Client: The target is an endonuclease from Caudoviricetes.

Target sequence: MRTRKRKKMKTPAKGVTLDDKWLRNAAQVKSFREEMLALQQGLCAITKYPIDTGCLDHCHTNGKVRGVLCSEANTLEGRFLSLFKRMKVGEKYNITFEDFLINMGAYLKQDNSDQKYHHKFMEDFRKKVNRLLKEDIRVMLLSDYGIDSQGDKRELVQLYTQAYVNSLNS

Starting minibinder sequence: MPLSPEDRVIYERFLDRTLFNLYRNRGSGNPRSVAGLDAADELGIDRRLLSPFLLELAATFRRHPEALAEYSREMDRREARR

Computed backbone of the complex, before any changes:
């Protein structure tokens, strides 16, 4: 029978002694990631969608583990924070990254049903229609608005755009 | 011209997303074909499928004029569950 000894703190950080509050190696990180993902019911802590493995995320300021994230959420959080810092938003407006994200989420979820339409929306809409094949625009005109036109593409784009604006005005 | 079985599977995802786009933008007068264009972009639908999908979408709503109303009732029911 092979005798196997497990040393406490088998690979300590250079020159320091670590207690039980530390994950000391990749194997411990892997085990803890699996345990934490199970506590999260198999879901990414941000997207709330199922993930198989994920990344064990930690705070780079204090070293503490935060949770398990899918690869995309982990990457996006880091890139958003990096851009927030590069643009100096926190210091210019005296706001934390966390509060900025909370405020932006609330802003994007607000009900705008009573607001005016922006003219750039119509400009972008016209461009979207203009990128289509002439025959597709003809199908859309007939299907959406009952308009049968033999015009060239520019005329079809104008007709469809005007019909759309008319539907928004009513 | 009927969609292949493989393209029909993709179309069903496209139709579901089109209905979702119509539902979330209800009250804005959003035309069905524009909701379909947005669905195709969001799902990364192969450009070769766009024209046949637009034709099939028109046919779908012709056969099932109630499709959006049925979809909307189910979505409202889900949201009412809180």
């Amino acid at each position: 029978m092979r005798t196997r000894k497990r040393k406490k703190m088998k690979t300590p950080a250079k020159g320091v002694t670590l207690d039980d509050k530390w994950l000391r190696n990749a194997a411990q990180v892997k085990s803890f990631r699996e345990e934490m993902l199970a506590l999260q019911q198999g879901l990414c802590a941000i997207t709330k969608y199922p993930i198989d493995t994920g990344c064990l995320d930690h705070c780079h300021t204090n070293g503490k583990v935060r949770g398990v994230l899918c690869s995309e959420a982990n990457t996006l959080e880091g890139r958003f924070l990096s851009l927030f810092k590069r643009m100096k938003v926190g210091e210019k407006y005296n706001i934390t990254f966390e509060d900025f994200l909370i405020n932006m989420g609330a802003y994007l979820k607000q009900d705008n049903s009573d607001q005016k339409y922006h003219h750039k929306f119509m400009e972008d809409f016209r461009k979207k229609v203009n990128r289509l094949l002439k025959e597709d625009i003809r199908v859309m005109l007939l299907s959406d608005y009952g308009i049968d036109s033999q015009g060239d593409k520019r005329e079809l784009v104008q007709l469809y755009t005007q019909a759309y604006v008319n539907s928004l005005n009513s | 011209m009927p969609l292949s079985p493989e393209d029909r599977v993709i179309y069903e995802r496209f139709l579901d997303r089109t209905l979702f786009n119509l539902y979330r933008n209800r009250g804005s007068g959003n035309p069905r074909s524009v909701a379909g264009l947005d669905a195709a972009d969001e799902l990364g639908i192969d450009r070769r499928l766009l024209s046949p999908f637009l034709l099939e979408l028109a046919a779908t709503f012709r056969r099932h004029p109630e499709a959006l109303a049925e979809y909307s009732r189910e979505m409202d029911r889900r949201e009412a569950r809180r």

Consultant: The structures and binding effects here are all computed rather than measured, so they may be mistaken.

Client: Do the binder swaps G29D and S51K disrupt its association with the target?

Consultant: Yes, association is predicted to be severely disrupted. The binder's S51, in helix 3, hydrogen-bonds to the target's D136, while its loop residue G29 grazes the target's Y164 and S167. The variant has no reliable placement on the target. Lysine may be too long to replace serine's bond, or the loop may need glycine's flexibility. The starting design stays.

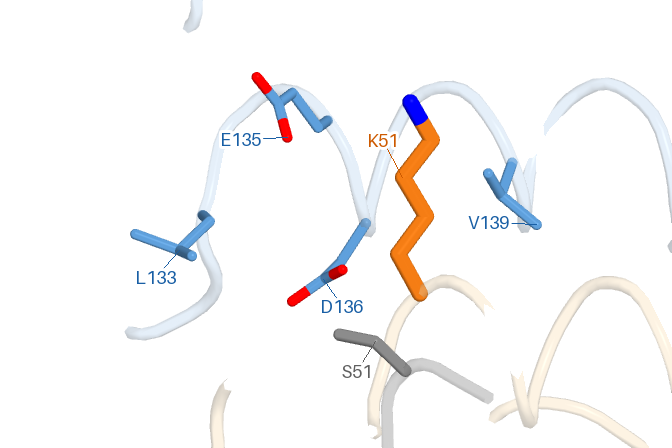
S51K is shown near target L133, E135, D136 and V139, with the old side chain gray, the new one orange and the target's residues blue. In every panel, a dashed line is a polar contact in that particular model; the text goes by what most predictions agree on, which may be fewer bonds.

Client: Would Y23W with S28T be expected to raise or lower binding?

Consultant: Raise it, most likely, and by a lot. In binder helix 1, Y23 has no steady partner, whereas W23 rests against target K109, plausibly because the larger ring reaches lysine's hydrocarbon stem. In the binder's loop, S28 only brushes target Y117 and L168, but T28 hydrogen-bonds to Y117 through its backbone. Binder R26 also gains contact with target D111. Either swap could be responsible, and both carry forward in the best design so far.

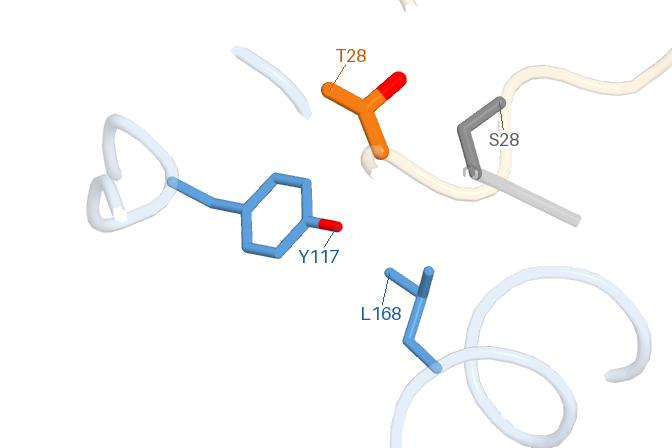
S28T is shown with target Y117 and L168.

Client: Does adding T28L and P31N improve binding?

Consultant: No, predicted binding is much worse. Binder T28 supplies the backbone bond to target Y117, and binder P31 nestles among the target's aromatic F125, Y145, Y160 and Y164. With the swaps, no dependable complex emerges. Polar asparagine probably suits those rings less well than rigid, nonpolar proline, though leucine could also upset the loop. Neither swap is kept.

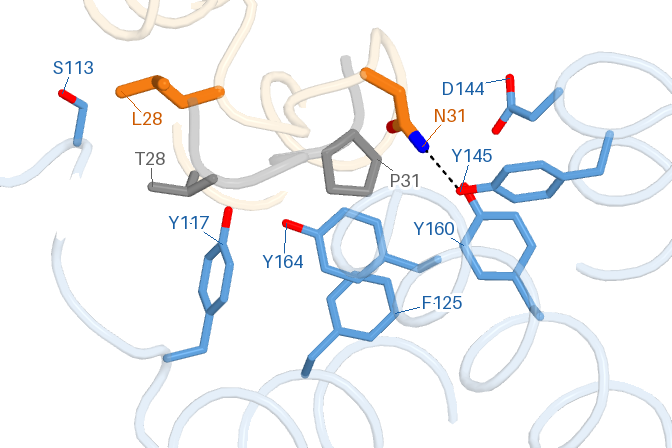
P31N and T28L are shown with target residues including Y117, F125, Y145, Y160 and Y164.

Client: Do S33Y and R47V reduce the binder's affinity?

Consultant: Yes, they sharply reduce the computed affinity, so both are dropped. S33, in binder helix 2, lies against target M140 and hydrogen-bonds to target D144 through both backbone and side chain. Binder R47 has no lasting contact. The variant's position is uncertain, but I suspect tyrosine is too bulky for serine's close fit.

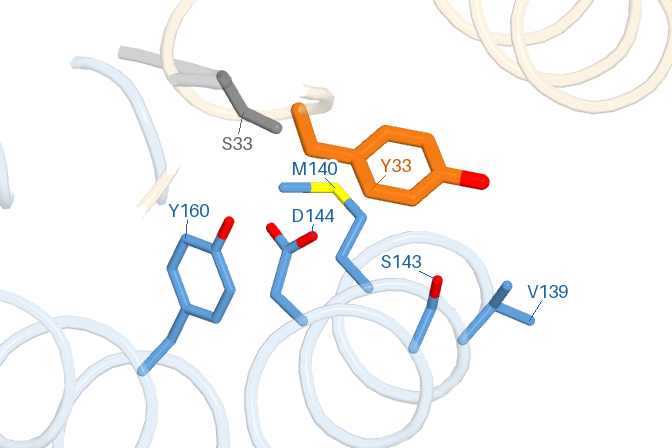
S33Y is shown with target V139, M140, S143, D144 and Y160.

Client: Is binding preserved in the A58W design?

Consultant: Preserved and improved, according to the prediction. A58, in binder helix 3, hardly reaches target S143. Tryptophan settles against both L142 and S143 on that target helix, and binder S33 gains a hydrogen bond to S143. The large ring appears to cover surface that alanine leaves open. This swap comes alone, so it earns the credit and joins the best design so far.

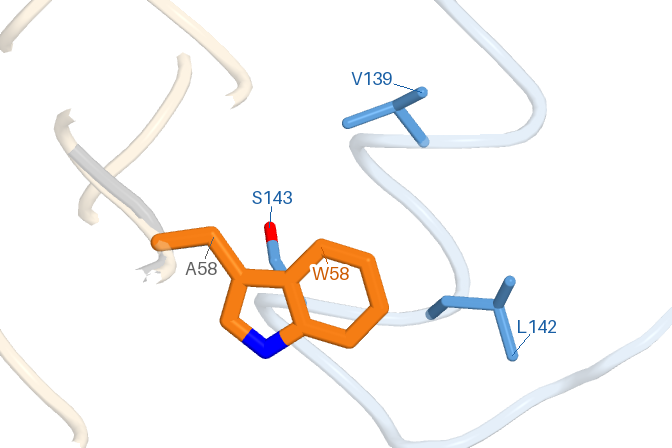
A58W is shown with target V139, L142 and S143.

Client: Do L54K and E79S disrupt association?

Consultant: Yes, modelled association is badly disrupted. Binder L54 sits against target D136 and M140, and E79, in binder helix 4, forms a salt bridge with target K109. The variant cannot be placed with confidence. It puts a charge where leucine meets methionine and also removes a charge pair, and either could be costly. Both swaps are left behind.

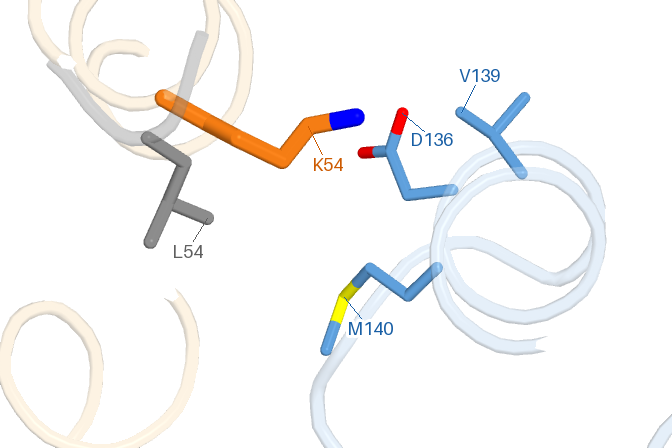
L54K is shown with target D136, V139 and M140.

Client: Relative to the best design so far, would R24M with R26Y raise or lower binding?

Consultant: Lower it greatly, the prediction says. Binder R24 only skims target L108 and Q110. The binder's loop residue R26 does more, forming a salt bridge with target D111 and hydrogen bonds to target S113 and the backbone of K109. No trustworthy arrangement appears for the variant. Tyrosine cannot replace arginine's charge, which makes R26Y the likelier cause. Both arginines stay.

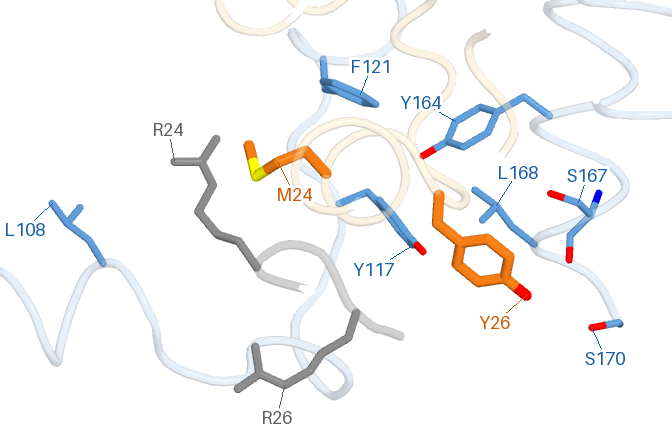
R26Y and R24M are shown with the variant laid onto the earlier design's pose, near target residues including L108, Y117, F121 and Y164.

Client: Does E79D alone improve binding?

Consultant: No, it makes predicted binding worse. Binder E79 pairs with target K109, while D79 holds no steady contact. Aspartate has the same charge but is one carbon shorter, so reach seems to matter here. Glutamate remains.

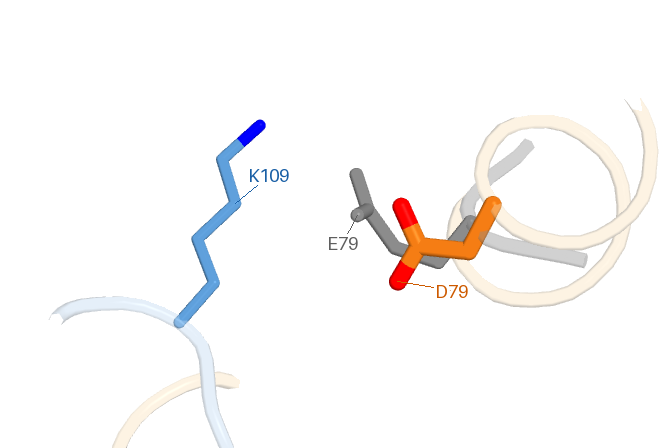
E79D is shown with target K109.

Client: Do L37I and E79R reduce affinity?

Consultant: Yes, they reduce the expected affinity. L37, in binder helix 2, touches target K128, L132 and M140, and isoleucine, which branches nearer the backbone, loses K128. Binder R79 finds no stable partner, as one might expect when a positive side chain replaces the acid facing target K109. Binder T28 gains a backbone bond to target Y164, apparently too little to compensate. Neither swap carries forward.

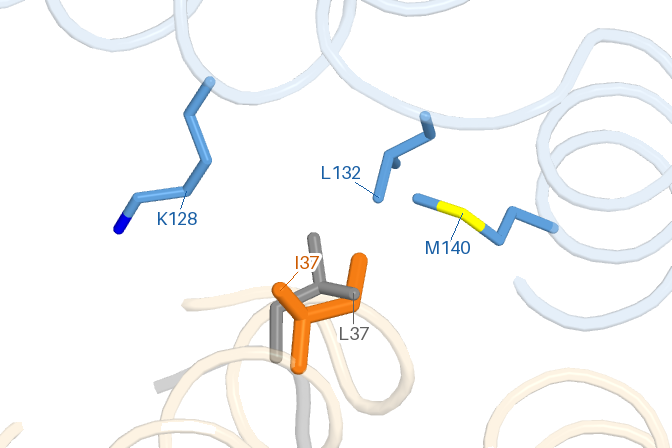
L37I is shown with target K128, L132 and M140.

Client: Is binding preserved with L37R and R82Q?

Consultant: No, it is predicted to fall steeply. Binder R37 still meets target L132, but gives up M140 and brings positive charge close to the target's K128 and R131, where repulsion is likely. Binder R82 has only a glancing contact with target I102, and Q82 has nothing steady. Elsewhere, binder R26 and L54 lose their packing against target D111 and D136, respectively, and binder T28's backbone bond moves from target Y117 to Y164. The design is set aside.

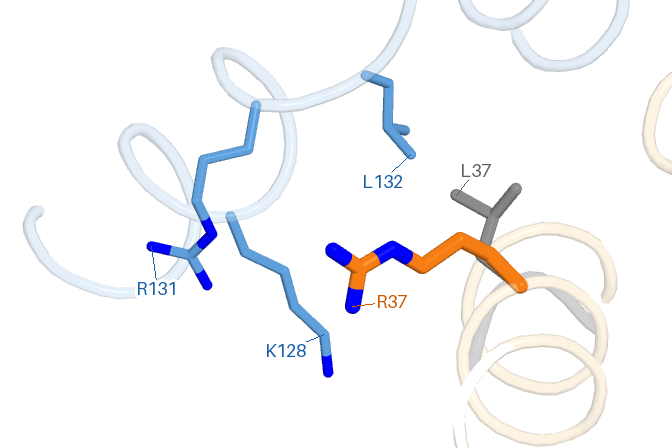
L37R is shown with target K128, R131 and L132, with the old binder laid onto the new pose.

Client: Do P31T and W58A disrupt association?

Consultant: Yes, strongly, in the prediction. Binder P31 lies against target F125, Y160 and Y164. Threonine loses F125, though it meets target Y145 and Y164 and hydrogen-bonds to D144 and Y160. Binder A58 only grazes target V139 and S143, undoing the tryptophan's earlier gain. Binder R26 also loses packing with target D111, and binder T28 and S33 lose their bonds to target Y117 and S143. New hydrogen bonds need not outweigh such losses, although threonine's own effect is unclear. P31 and W58 stay in the binder.

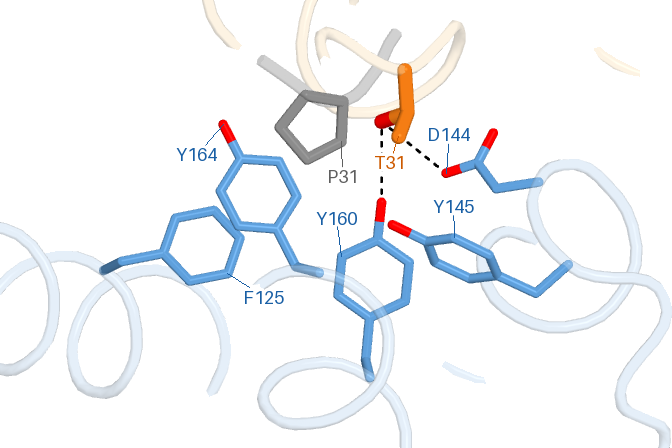
P31T is shown with target F125, D144, Y145, Y160 and Y164.

Client: Would G27E with W58Q be expected to raise or lower binding?

Consultant: Lower it, most likely, and substantially. Binder G27 sits lightly beside target S113 and Y117, while binder W58 covers target L142 and S143. The variant lacks a convincing bound position. Glutamine presumably cannot replace the broad ring, and glutamate may strain the loop. The best design so far is unchanged.

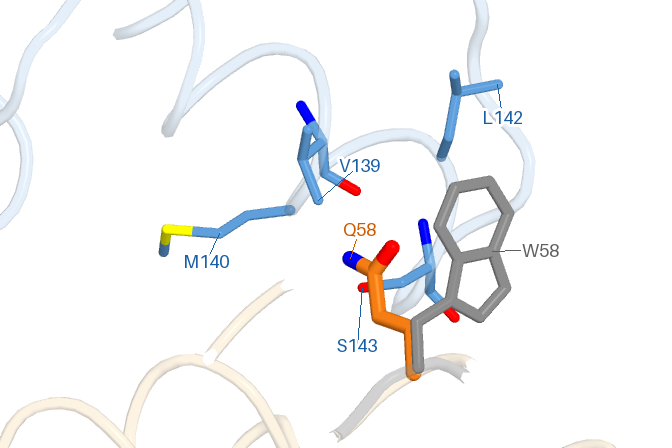
W58Q is shown with target V139, M140, L142 and S143, with the variant laid onto the earlier design's pose.

Client: Do L54S and L55E improve binding?

Consultant: No, computed binding is far worse. In binder helix 3, L54 contacts target D136 and M140, and L55 contacts target V139. Where the variant would sit is unresolved. A small polar residue and an acid probably strip away a hydrophobic patch, and the acid may also repel target D136. Both leucines are retained.

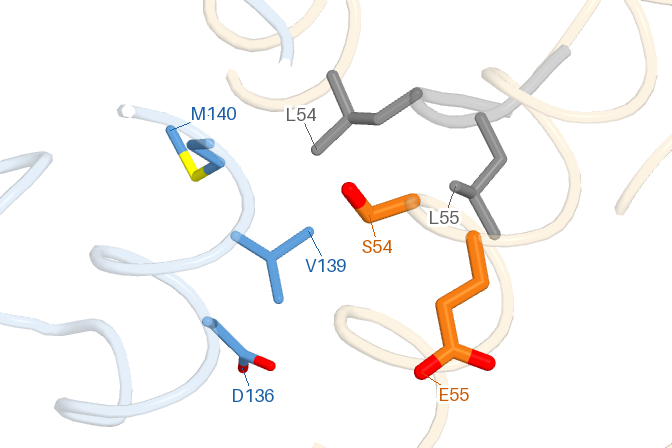
L54S and L55E are shown with target D136, V139 and M140.

Client: Do R32K and V34M reduce affinity?

Consultant: No, they raise the predicted affinity. Both lie in binder helix 2. In the best design so far, R32 scarcely meets target D144. K32 forms a salt bridge with it and lies against target S143, hydrogen-bonding to its side chain and backbone. Binder M34 keeps valine's contacts with target F125 and Y160 and extends to K128 and V129.

Nearby, binder T28 adds a backbone bond to target Y164, binder P31 trades target F125 for D144, and binder S33 loses its bond to target S143. Lysine may place its charge better and methionine may fill more space, but their contributions cannot be separated. Both carry forward.

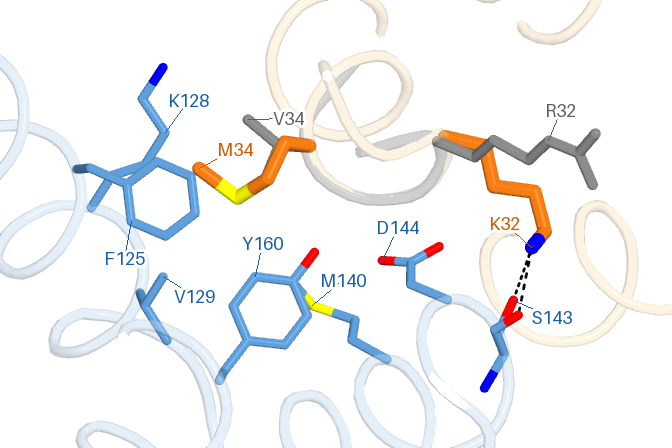
V34M and R32K are shown with target residues including F125, K128, V129, S143, D144 and Y160.

Client: Is binding preserved in the design with G27L and K32Y?

Consultant: No, modelled binding is greatly reduced. Binder G27 makes only faint contact with target S113, while binder K32 engages target S143 and D144. The variant yields no credible complex. Tyrosine cannot make lysine's salt bridge, and leucine may hinder the loop. Both designs that replace G27 also alter an interface residue, so the need for glycine remains unproven. Neither swap is adopted.

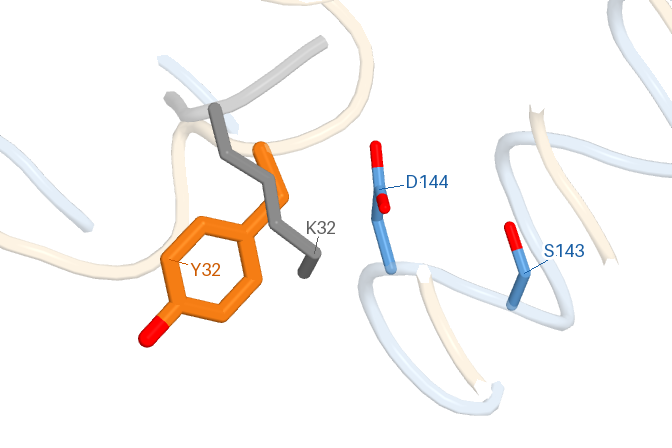
K32Y is shown with target S143 and D144.

Client: Which design comes out best overall?

Consultant: The one carrying Y23W, S28T, R32K, V34M and A58W. It is predicted to bind far better than the start, and its interface is modelled with confidence.

Its sequence is: MPLSPEDRVIYERFLDRTLFNLWRNRGTGNPKSMAGLDAADELGIDRRLLSPFLLELWATFRRHPEALAEYSREMDRREARR

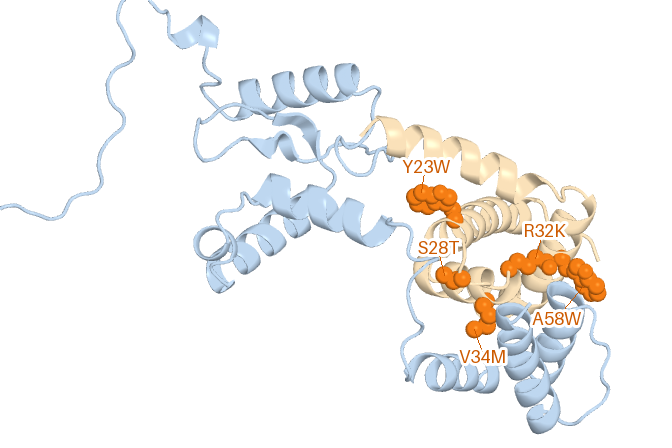
The whole final complex is shown with the target pale blue, the binder pale orange and the side chains that differ from the start as orange spheres.

Client: What does this target want from a binder?

Consultant: The predictions favor nonpolar side chains against the target's helices. Binder P31 and M34 meet the aromatic patch formed by target F125, Y145, Y160 and Y164. Binder leucines at 37, 54 and 55 cover target L132, V139 and M140, and a large ring at binder position 58 reaches target L142 and S143.

Around those, they favor polar groups of suitable charge and length. The binder's K32 and small S33 engage target D144, its S51 bonds to target D136, and its D38 pairs with target K128. Target K109 takes the binder's W23 ring and the long acid E79. In the binder's loop, R26 meets target D111, and T28's backbone bonds to target Y117 and Y164.

The predictions argue against positive charge at binder position 37, a shortened or reversed charge at 79, polar replacements at 54 and 55, and losing the proline at 31 or the ring at 58. Tyrosine at 26, 32 or 33 also looks unfavorable. Most of these lessons are inferred from paired swaps, so the clearest preferences are tryptophan over alanine at 58 and glutamate over aspartate at 79.